# Refining an antibody against Glutaredoxin 1

The starting design was an antibody Fv that sat against Glutaredoxin 1, a small redox protein, with both its heavy chain (HC) and light chain (LC) engaged. All structures and binding outcomes here are computed predictions, not measurements.

Target sequence: MLIAIFGRPNCPYCDKAKALAEELTSQGHSYIYKDIQKENISKAELARICDKPVETVPQIFVNGQHIGGYTEMEAKFKS

Starting design: VH: QVQLVQSGAEVKKPGASVKVSCKAFGYKFTRSITHWVRQAPGQGLEWVGWIYPLIDATKYAQKFQGRVTMTRDTSISTAYMELSRLRSDDTAVYYCARNSNLSGDSYLAVWGQGTMVTVSS VL: DIQMTQSPSSVSASVGDRVTIACRASQDVRNYLNWYQQRPGKAPQLLIYAASNLQSGVPSRFSGSGSGTDFTLTINSLQPEDFATYYCQQNFRGSYTFGGGTKLEIK

In silico complex, binder last:
């Protein structure tokens, strides 16, 4: 599956999401990390991308579906 | 109904570029990965790459790196593939295809009708 | 990129025969392997996903097996509509690669 992560520097949960996504590549998944500061993605633009109000990072997509933040990502992939 | 409609046939000279379009119907275009696959006459299928329209992310097969650019216009639900520095062995039918949107399994679920690109000297 | 090798490149067979088609990956792709059928002049259609799962509407005479690097498509009791070209395709880690194809022709 393709995992897309929107995050920023100095974000512990973004670091956790990236680490989990890295581990998942050994299982045949892939991920892309988008730094919202580097990419100039505003809070309003991120909300449009998520198709709902969002206040925090990370924001996680799996095969194009928004699943939420790190908590939702961990719950989805934890065995 | 889910459908992909591609632009018409193209004839190009070596060294030129071609840009093929793929318009999506019946689904949320930005929420699905769109693939490009080509097939030379009498030959097999060859994956060119994919684009994820929501985040403007791409991945290309190594063979095409540096010659292919995939873009999209989300306002008209359309994906594009541009191939530059064309040569005769780029003559092929170019397909777009929608990735399956189910979590867990990835395959090319819905295919466009194909676009013939002929590169002749 | 992961290389996919199909064998044979072509098969000549009769209606009612059993045919097997092999696909080998250059590295372990687990079960990230799909099979497609392409009839002349048409876009490919999915037959089997995740190595062994039949797509809805595909006849049960088609089956897939294998994992890791070695995969097989089996067609039991060939029908006239089965004479087509078959492709395997891996999608491990978001890279997609097709095999070279196997053309199945009537004897």
């Amino acid at each position: 599956m393709l995992i897309a992560i929107f995050g920023r520097p100095n974000c512990p949960y973004c670091d956790k999401a990236k680490a989990l996504a890295e581990e998942l590549t050994s299982q045949g998944h892939s991920y892309i990390y988008k730094d919202i500061q580097k990419e100039n993605i505003s809070k309003a633009e991120l909300a449009r991308i998520c198709d709902k109000p969002v206040e925090t990072v990370p924001q996680i997509f799996v095969n194009g579906q928004h699943i939420g933040g790190y908590t939702e990502m961990e719950a989805k992939f934890k065995s | 109904q889910v459908q992909l409609v591609q632009s018409g046939a193209e004839v190009k000279k070596p060294g030129a570029s071609v840009k093929v379009s793929c318009k999506a119907f019946g689904y949320k275009f930005t929420r699905s990965i769109t693939h490009w696959v080509r097939q030379a006459p009498g030959q097999g299928l060859e994956w060119v790459g994919w684009i994820y329209p929501l985040i403007d992310a791409t991945k290309y097969a190594q063979k095409f790196q540096g010659r292919v650019t995939m873009t999209r216009d989300t306002s008209i639900s359309t994906a594009y593939m541009e191939l530059s520095r064309l040569r005769s062995d780029d003559t092929a039918v170019y397909y777009c295809a929608r990735n399956s949107n189910l979590s867990g399994d990835s395959y090319l679920a819905v295919w466009g009708q194909g676009t013939m690109v002929t590169v002749s000297s | 990129d992961i290389q996919m090798t199909q064998s044979p490149s072509s098969v000549s067979a009769s209606v009612g025969d059993r045919v097997t088609i092999a696909c080998r990956a250059s590295q372990d792709v687990r079960n990230y392997l799909n099979w497609y059928q392409q009839r002349p002049g048409k876009a490919p259609q999915l037959l089997i996903y995740a190595a062994s799962n039949l797509q809805s509407g595909v006849p049960s005479r088609f089956s897939g097996s294998g994992s890791g690097t070695d995969f097989t498509l089996t067609i039991n009791s060939l029908q006239p509509e089965d004479f087509a070209t078959y492709y395997c395709q891996q999608n491990f880690r978001g890279s997609y690669t097709f095999g070279g194809g196997t053309k199945l022709e009537i004897k």

Residues are numbered sequentially along each chain, rather than by an antibody scheme. Binder residues carry HC or LC, and unprefixed residues belong to the target.

The HC covered a largely nonpolar patch. HC I33, HC W50 and HC Y52 gathered around target L2, while HC L54 rested on I49 and F61, and HC I55 on F6. Nearby, HC K28 formed a salt bridge with D51, and HC R31 hydrogen-bonded to the I49 backbone.

The LC held T25 through G28, where a helix runs into a loop. LC R30, LC Y32 and LC R93 hydrogen-bonded to this stretch of backbone, and LC F92 lay against G28.

## Step 1: HC L102S, HC S103M and LC R30E

These three substitutions made a poorer predicted binder, so the starting design stayed. LC R30 had bonded to the S26 backbone and leaned on Q27, whereas both HC residues had only grazed the target. The variant could not be placed reliably, leaving its contacts unknown. Glutamate may have suited the carbonyl-rich helix end less than arginine did, though the HC changes could also have mattered.

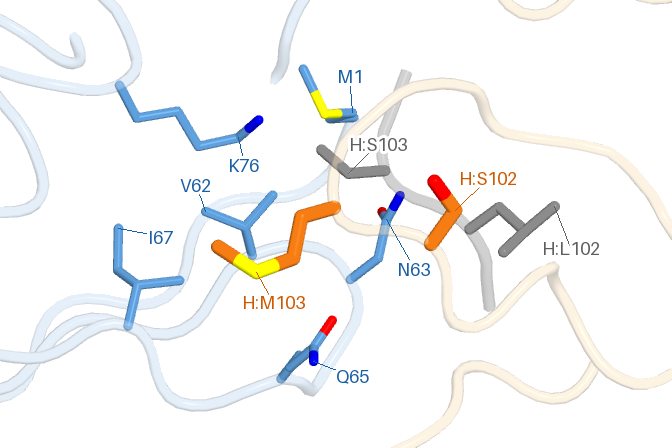
HC S103M and HC L102S near target M1, N63 and K76, with old side chains in gray, new ones in orange and target residues in blue. Dashes in these pictures mark polar contacts in a single prediction; the text follows the consensus of the predictions, so the two can differ.

## Step 2: HC N101S and LC Y32F

With HC N101S and LC Y32F, computed binding went up, and both were carried forward. Losing its hydroxyl cost the LC ring its hydrogen bond to the Q27 backbone, but it now lay across Q27, G28 and H29. Glycine leaves the backbone exposed, which may favor a flat, nonpolar partner. HC S101 brushed N63 and Q65, where asparagine had made no lasting contact. Either substitution could have supplied the gain.

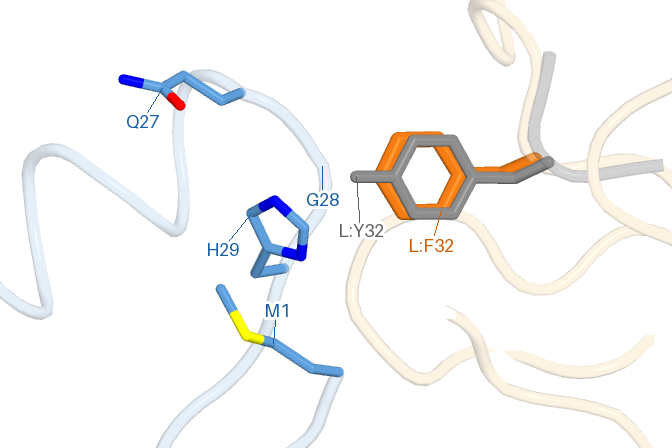
LC Y32F beside target Q27, G28 and H29.

## Step 3: HC I33M and HC G104L

Computed binding was essentially unchanged by HC I33M and HC G104L, and neither was kept. Methionine covered L2 as isoleucine had. Leucine reached M1 and K76 from a position that had hardly met the target, but the added contact brought no net benefit.

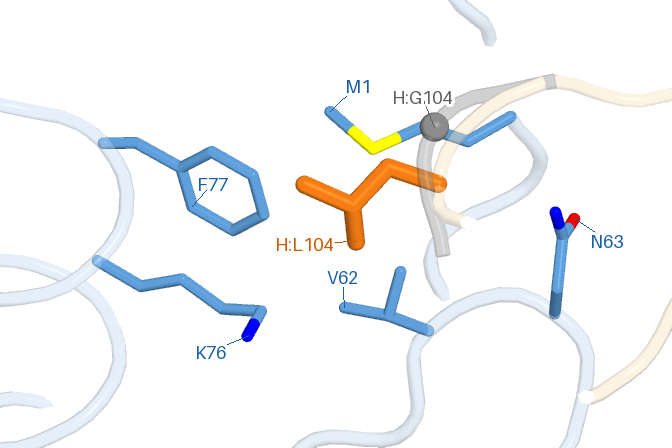
HC G104L with target M1, N63, K76 and F77.

## Step 4: HC Y52L and HC A57E

The pairing of HC Y52L and HC A57E was strongly favored by the calculation and became the best design so far. HC A57 had only skimmed I32, whereas glutamate lay against it and formed a salt bridge with K34 on the same strand. HC L52 kept the tyrosine's contact with G64 but gave up L2 and A4. The new charge pair is a plausible explanation, although replacing a bulky ring may also have eased the fit.

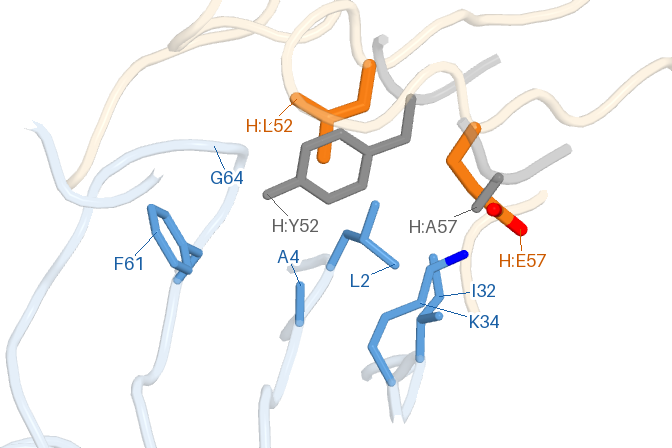
HC Y52L and HC A57E among target L2, A4, I32, K34 and G64.

## Step 5: LC F32Y and LC R93D

Computed binding fell steeply with LC F32Y and LC R93D, and both were discarded. LC F32 had covered Q27 through H29, while LC R93 had bonded to the T25 and G28 backbones. No dependable pose emerged for the variant. Aspartate's side chain cannot donate a hydrogen bond to a backbone carbonyl, and the restored hydroxyl may have been unwelcome too.

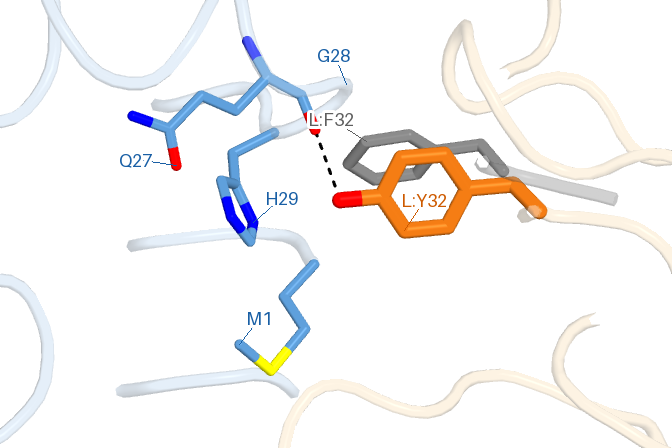
LC F32Y near target Q27, G28 and H29.

## Step 6: HC R31N and LC R93L

HC R31N with LC R93L left predicted binding about level, so the best design so far stood. HC N31 bonded to the backbone of G64 instead of I49. LC L93 lost the hydrogen bond to T25 but retained the packing there and the backbone-to-backbone bond with G28, which needs no particular side chain. Neither arginine appeared indispensable.

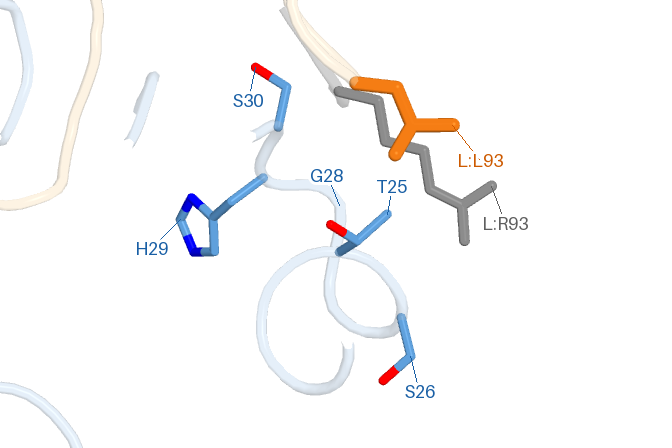
LC R93L alongside target T25, G28 and H29.

## Step 7: HC S32R and LC F32Y

Combining HC S32R with LC F32Y gave a much poorer predicted binder, which was set aside. HC R32 remained at the fringe near N63, much like serine. LC Y32 regained its bond to the Q27 backbone but no longer covered H29. This second large drop involving tyrosine suggested that the ring's fit mattered more than the hydrogen bond, though tyrosine had company both times.

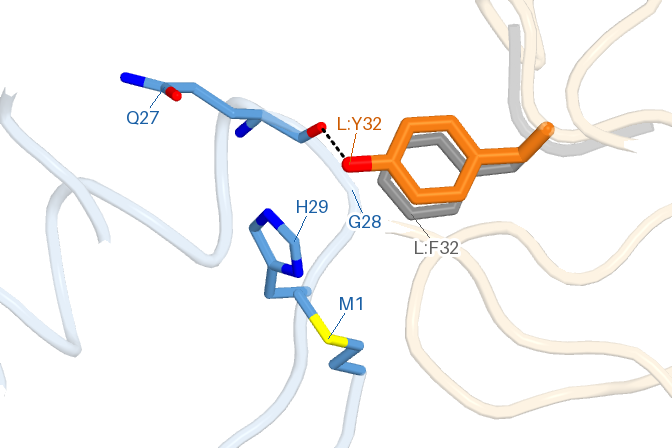
LC F32Y with target M1, Q27, G28 and H29.

## Step 8: HC R31Y and HC D105F

The calculation was indifferent to HC R31Y plus HC D105F, and the pair was dropped. HC Y31 exchanged the I49 hydrogen bond for contact with G64 and a backbone bond to Q65. HC F105 found no steady partner, where aspartate had grazed M1 and N63. Elsewhere, HC S101 gained a bond to N63 and HC K28 lost its salt bridge, so gains and losses may have cancelled.

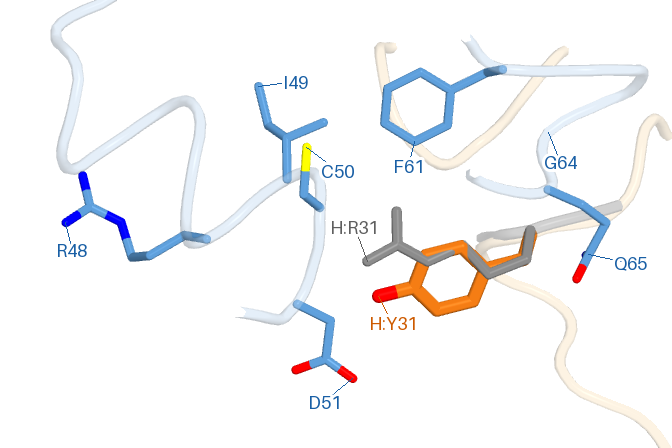
HC R31Y amid target I49, D51, G64 and Q65.

## Step 9: LC R93N and LC G94M

LC R93N and LC G94M produced a better predicted binder, the new best design so far. Asparagine preserved the bonds to T25 and G28 and added one to the H29 backbone, a natural role for a short amide. Methionine settled onto M1, L2 and S30, where glycine had offered almost nothing. Both closer backbone pairing and extra nonpolar burial could have contributed.

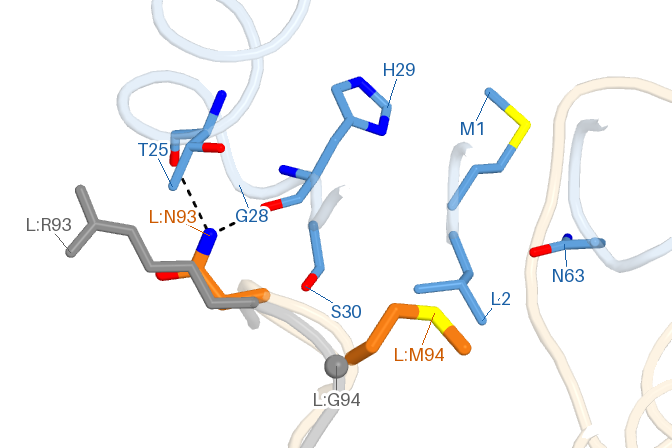
LC R93N and LC G94M with target M1, L2, T25, G28, H29 and S30.

## Step 10: HC E57G and HC S100N

HC E57G together with HC S100N was heavily disfavored by the calculation and went no further. Glycine gave up most of glutamate's contact with I32, and HC L52 slipped off G64, while HC N100 merely brushed N63 as serine had. Losing glutamate seemed the likelier cause. Its K34 salt bridge was already absent from the preceding model, however, so lost packing or a more flexible loop may have been responsible.

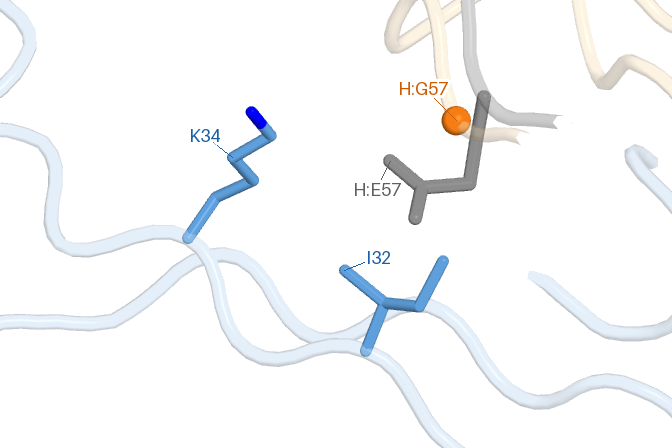
HC E57G opposite target I32 and K34.

## Step 11: HC S32N and HC S106Y

After HC S32N and HC S106Y, computed binding went down, and both serines were retained. HC S106 had hydrogen-bonded to N63, but the much larger tyrosine lost that bond and only skimmed M1. HC N32 stayed peripheral, and LC R30 lost its bond to Q27. The site beside N63 probably suited a small polar group better than a ring.

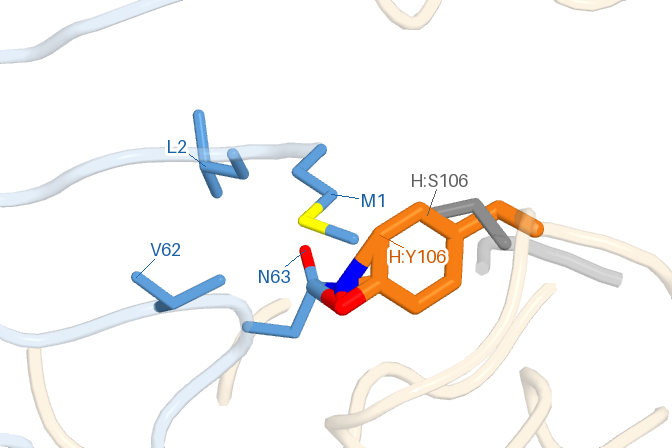
HC S106Y near target M1, L2 and N63.

## Step 12: HC S103K and LC R30T

Predicted binding held roughly steady with HC S103K and LC R30T, which were not adopted. Lysine made no lasting contact where serine had grazed K76. Threonine surrendered arginine's hydrogen bond and packing at Q27, perhaps offset by the return of the salt bridge between HC E57 and K34.

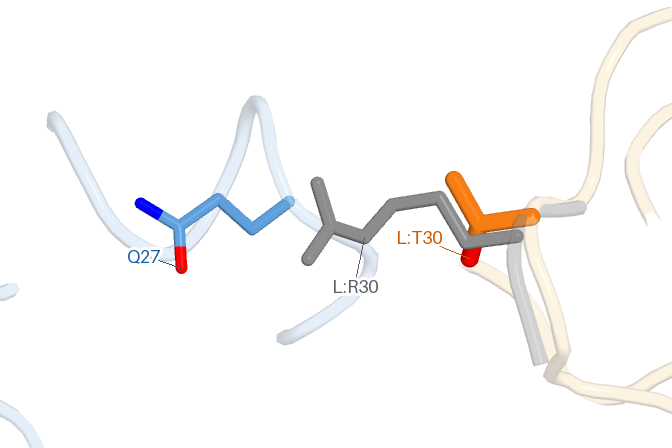
LC R30T beside target Q27.

## Step 13: HC S103G, HC S106D and LC Y96F

The calculation favored HC S103G, HC S106D and LC Y96F, and all three entered the best design so far. HC D106 kept serine's bond to N63 while also resting on M1 and bonding to its backbone. A compact carboxylate can accept hydrogen bonds from several directions, which may explain the gain. HC G103 and LC F96 had no steady target contact but could have acted indirectly. Elsewhere, HC S101 bonded to N63, and the HC K28 salt bridge disappeared.

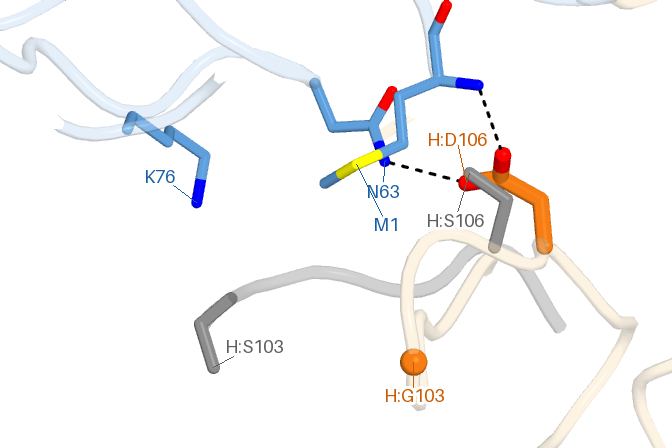
HC S106D and HC S103G with target M1, N63 and K76.

## Step 14: HC W50V, HC L52F and LC F32H

HC W50V, HC L52F and LC F32H sent computed binding sharply down, and none survived. Valine fell short of L2, which tryptophan had covered. HC F52 spread beyond G64 onto L2, A4 and F61, yet that did not rescue the combination. LC H32 traded packing on G28 and H29 for a bond to the Q27 backbone, echoing tyrosine. Any of the three could have contributed to the loss.

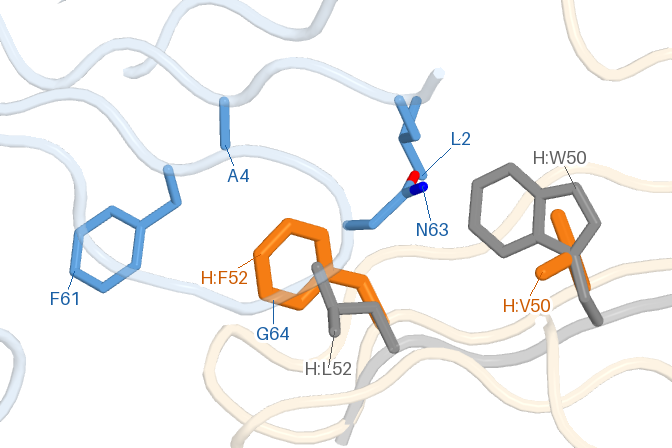
HC L52F and HC W50V among target L2, A4, F61 and G64.

## Step 15: HC G104L, LC N53S and LC S95I

Introducing HC G104L, LC N53S and LC S95I made no appreciable difference to computed binding, so they were left out. Neither LC position engaged the target before or after. HC L104 reached M1 and F77, but HC D106 stopped packing against M1 and HC S101 lost its N63 bond. As in step 3, filling this space brought no evident advantage.

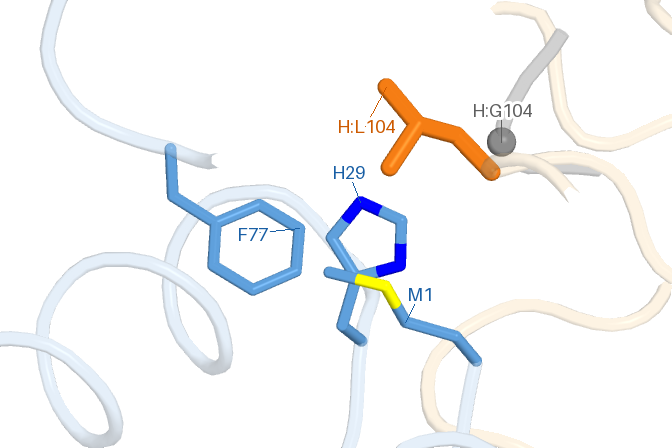
HC G104L next to target M1, H29 and F77.

## Step 16: HC L52D, HC L54I and HC G104S

The variant with HC L52D, HC L54I and HC G104S was a far poorer predicted binder and was rejected. Where leucine had met G64, HC D52 sat against nonpolar L2, probably a costly place for a charge. HC I54 held F61 and G64 but lost I49, perhaps because isoleucine branches closer to the backbone. HC S104 stayed as marginal as glycine.

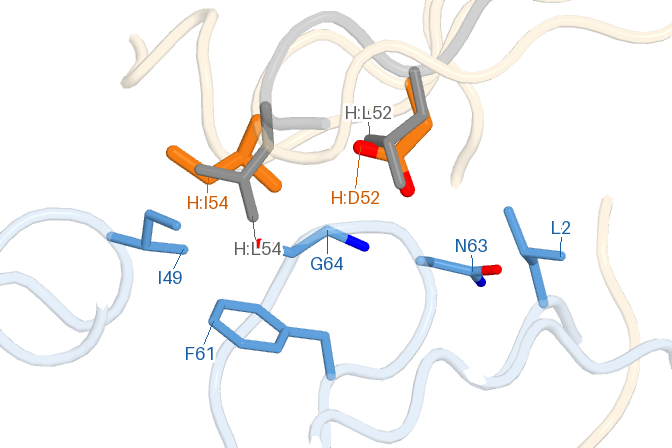
HC L54I and HC L52D with target L2, I49, F61 and G64.

## The final design

The best design overall came from step 13 and was a far better predicted binder than the start. It carried HC Y52L, HC A57E, HC N101S, HC S103G and HC S106D, along with LC Y32F, LC R93N, LC G94M and LC Y96F. Its interface was modeled with confidence.

Final sequences: VH: QVQLVQSGAEVKKPGASVKVSCKAFGYKFTRSITHWVRQAPGQGLEWVGWILPLIDETKYAQKFQGRVTMTRDTSISTAYMELSRLRSDDTAVYYCARNSSLGGDDYLAVWGQGTMVTVSS VL: DIQMTQSPSSVSASVGDRVTIACRASQDVRNFLNWYQQRPGKAPQLLIYAASNLQSGVPSRFSGSGSGTDFTLTINSLQPEDFATYYCQQNFNMSFTFGGGTKLEIK

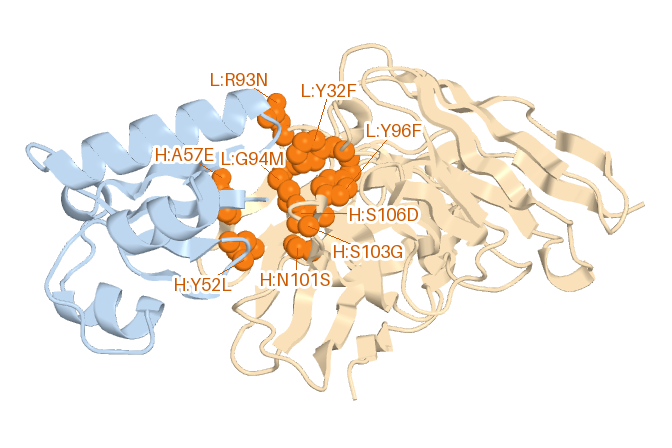
The whole final complex, with the target in pale blue, the binder in pale orange and side chains that differ from the start as orange spheres.

## What this target wants from a binder

Because substitutions always came in groups, preferences at single positions remain inferences. Over the patch formed by L2, F6, I49, F61 and G64, the predictions favored nonpolar cover from HC I33, HC W50, HC L52, HC L54 and HC I55, extended toward M1 by LC M94. Beside it, they favored HC E57 lying on I32 within reach of K34.

Along T25 through H29, the preferred arrangement combined nonpolar rings, LC F32 and LC F92, with a backbone-bonding amide at LC N93. Around M1 and N63, it used short polar side chains, HC S101 and HC D106.

The calculation disfavored combinations that put a polar ring at LC position 32, an acid at LC positions 30 or 93, or an acid against L2. The same went for those that shortened HC W50 or HC E57, or placed a bulky ring at HC position 106. Added bulk at HC positions 103 to 105 brought no predicted gain, so matching the target's local chemistry appeared to matter more than simply touching more of it.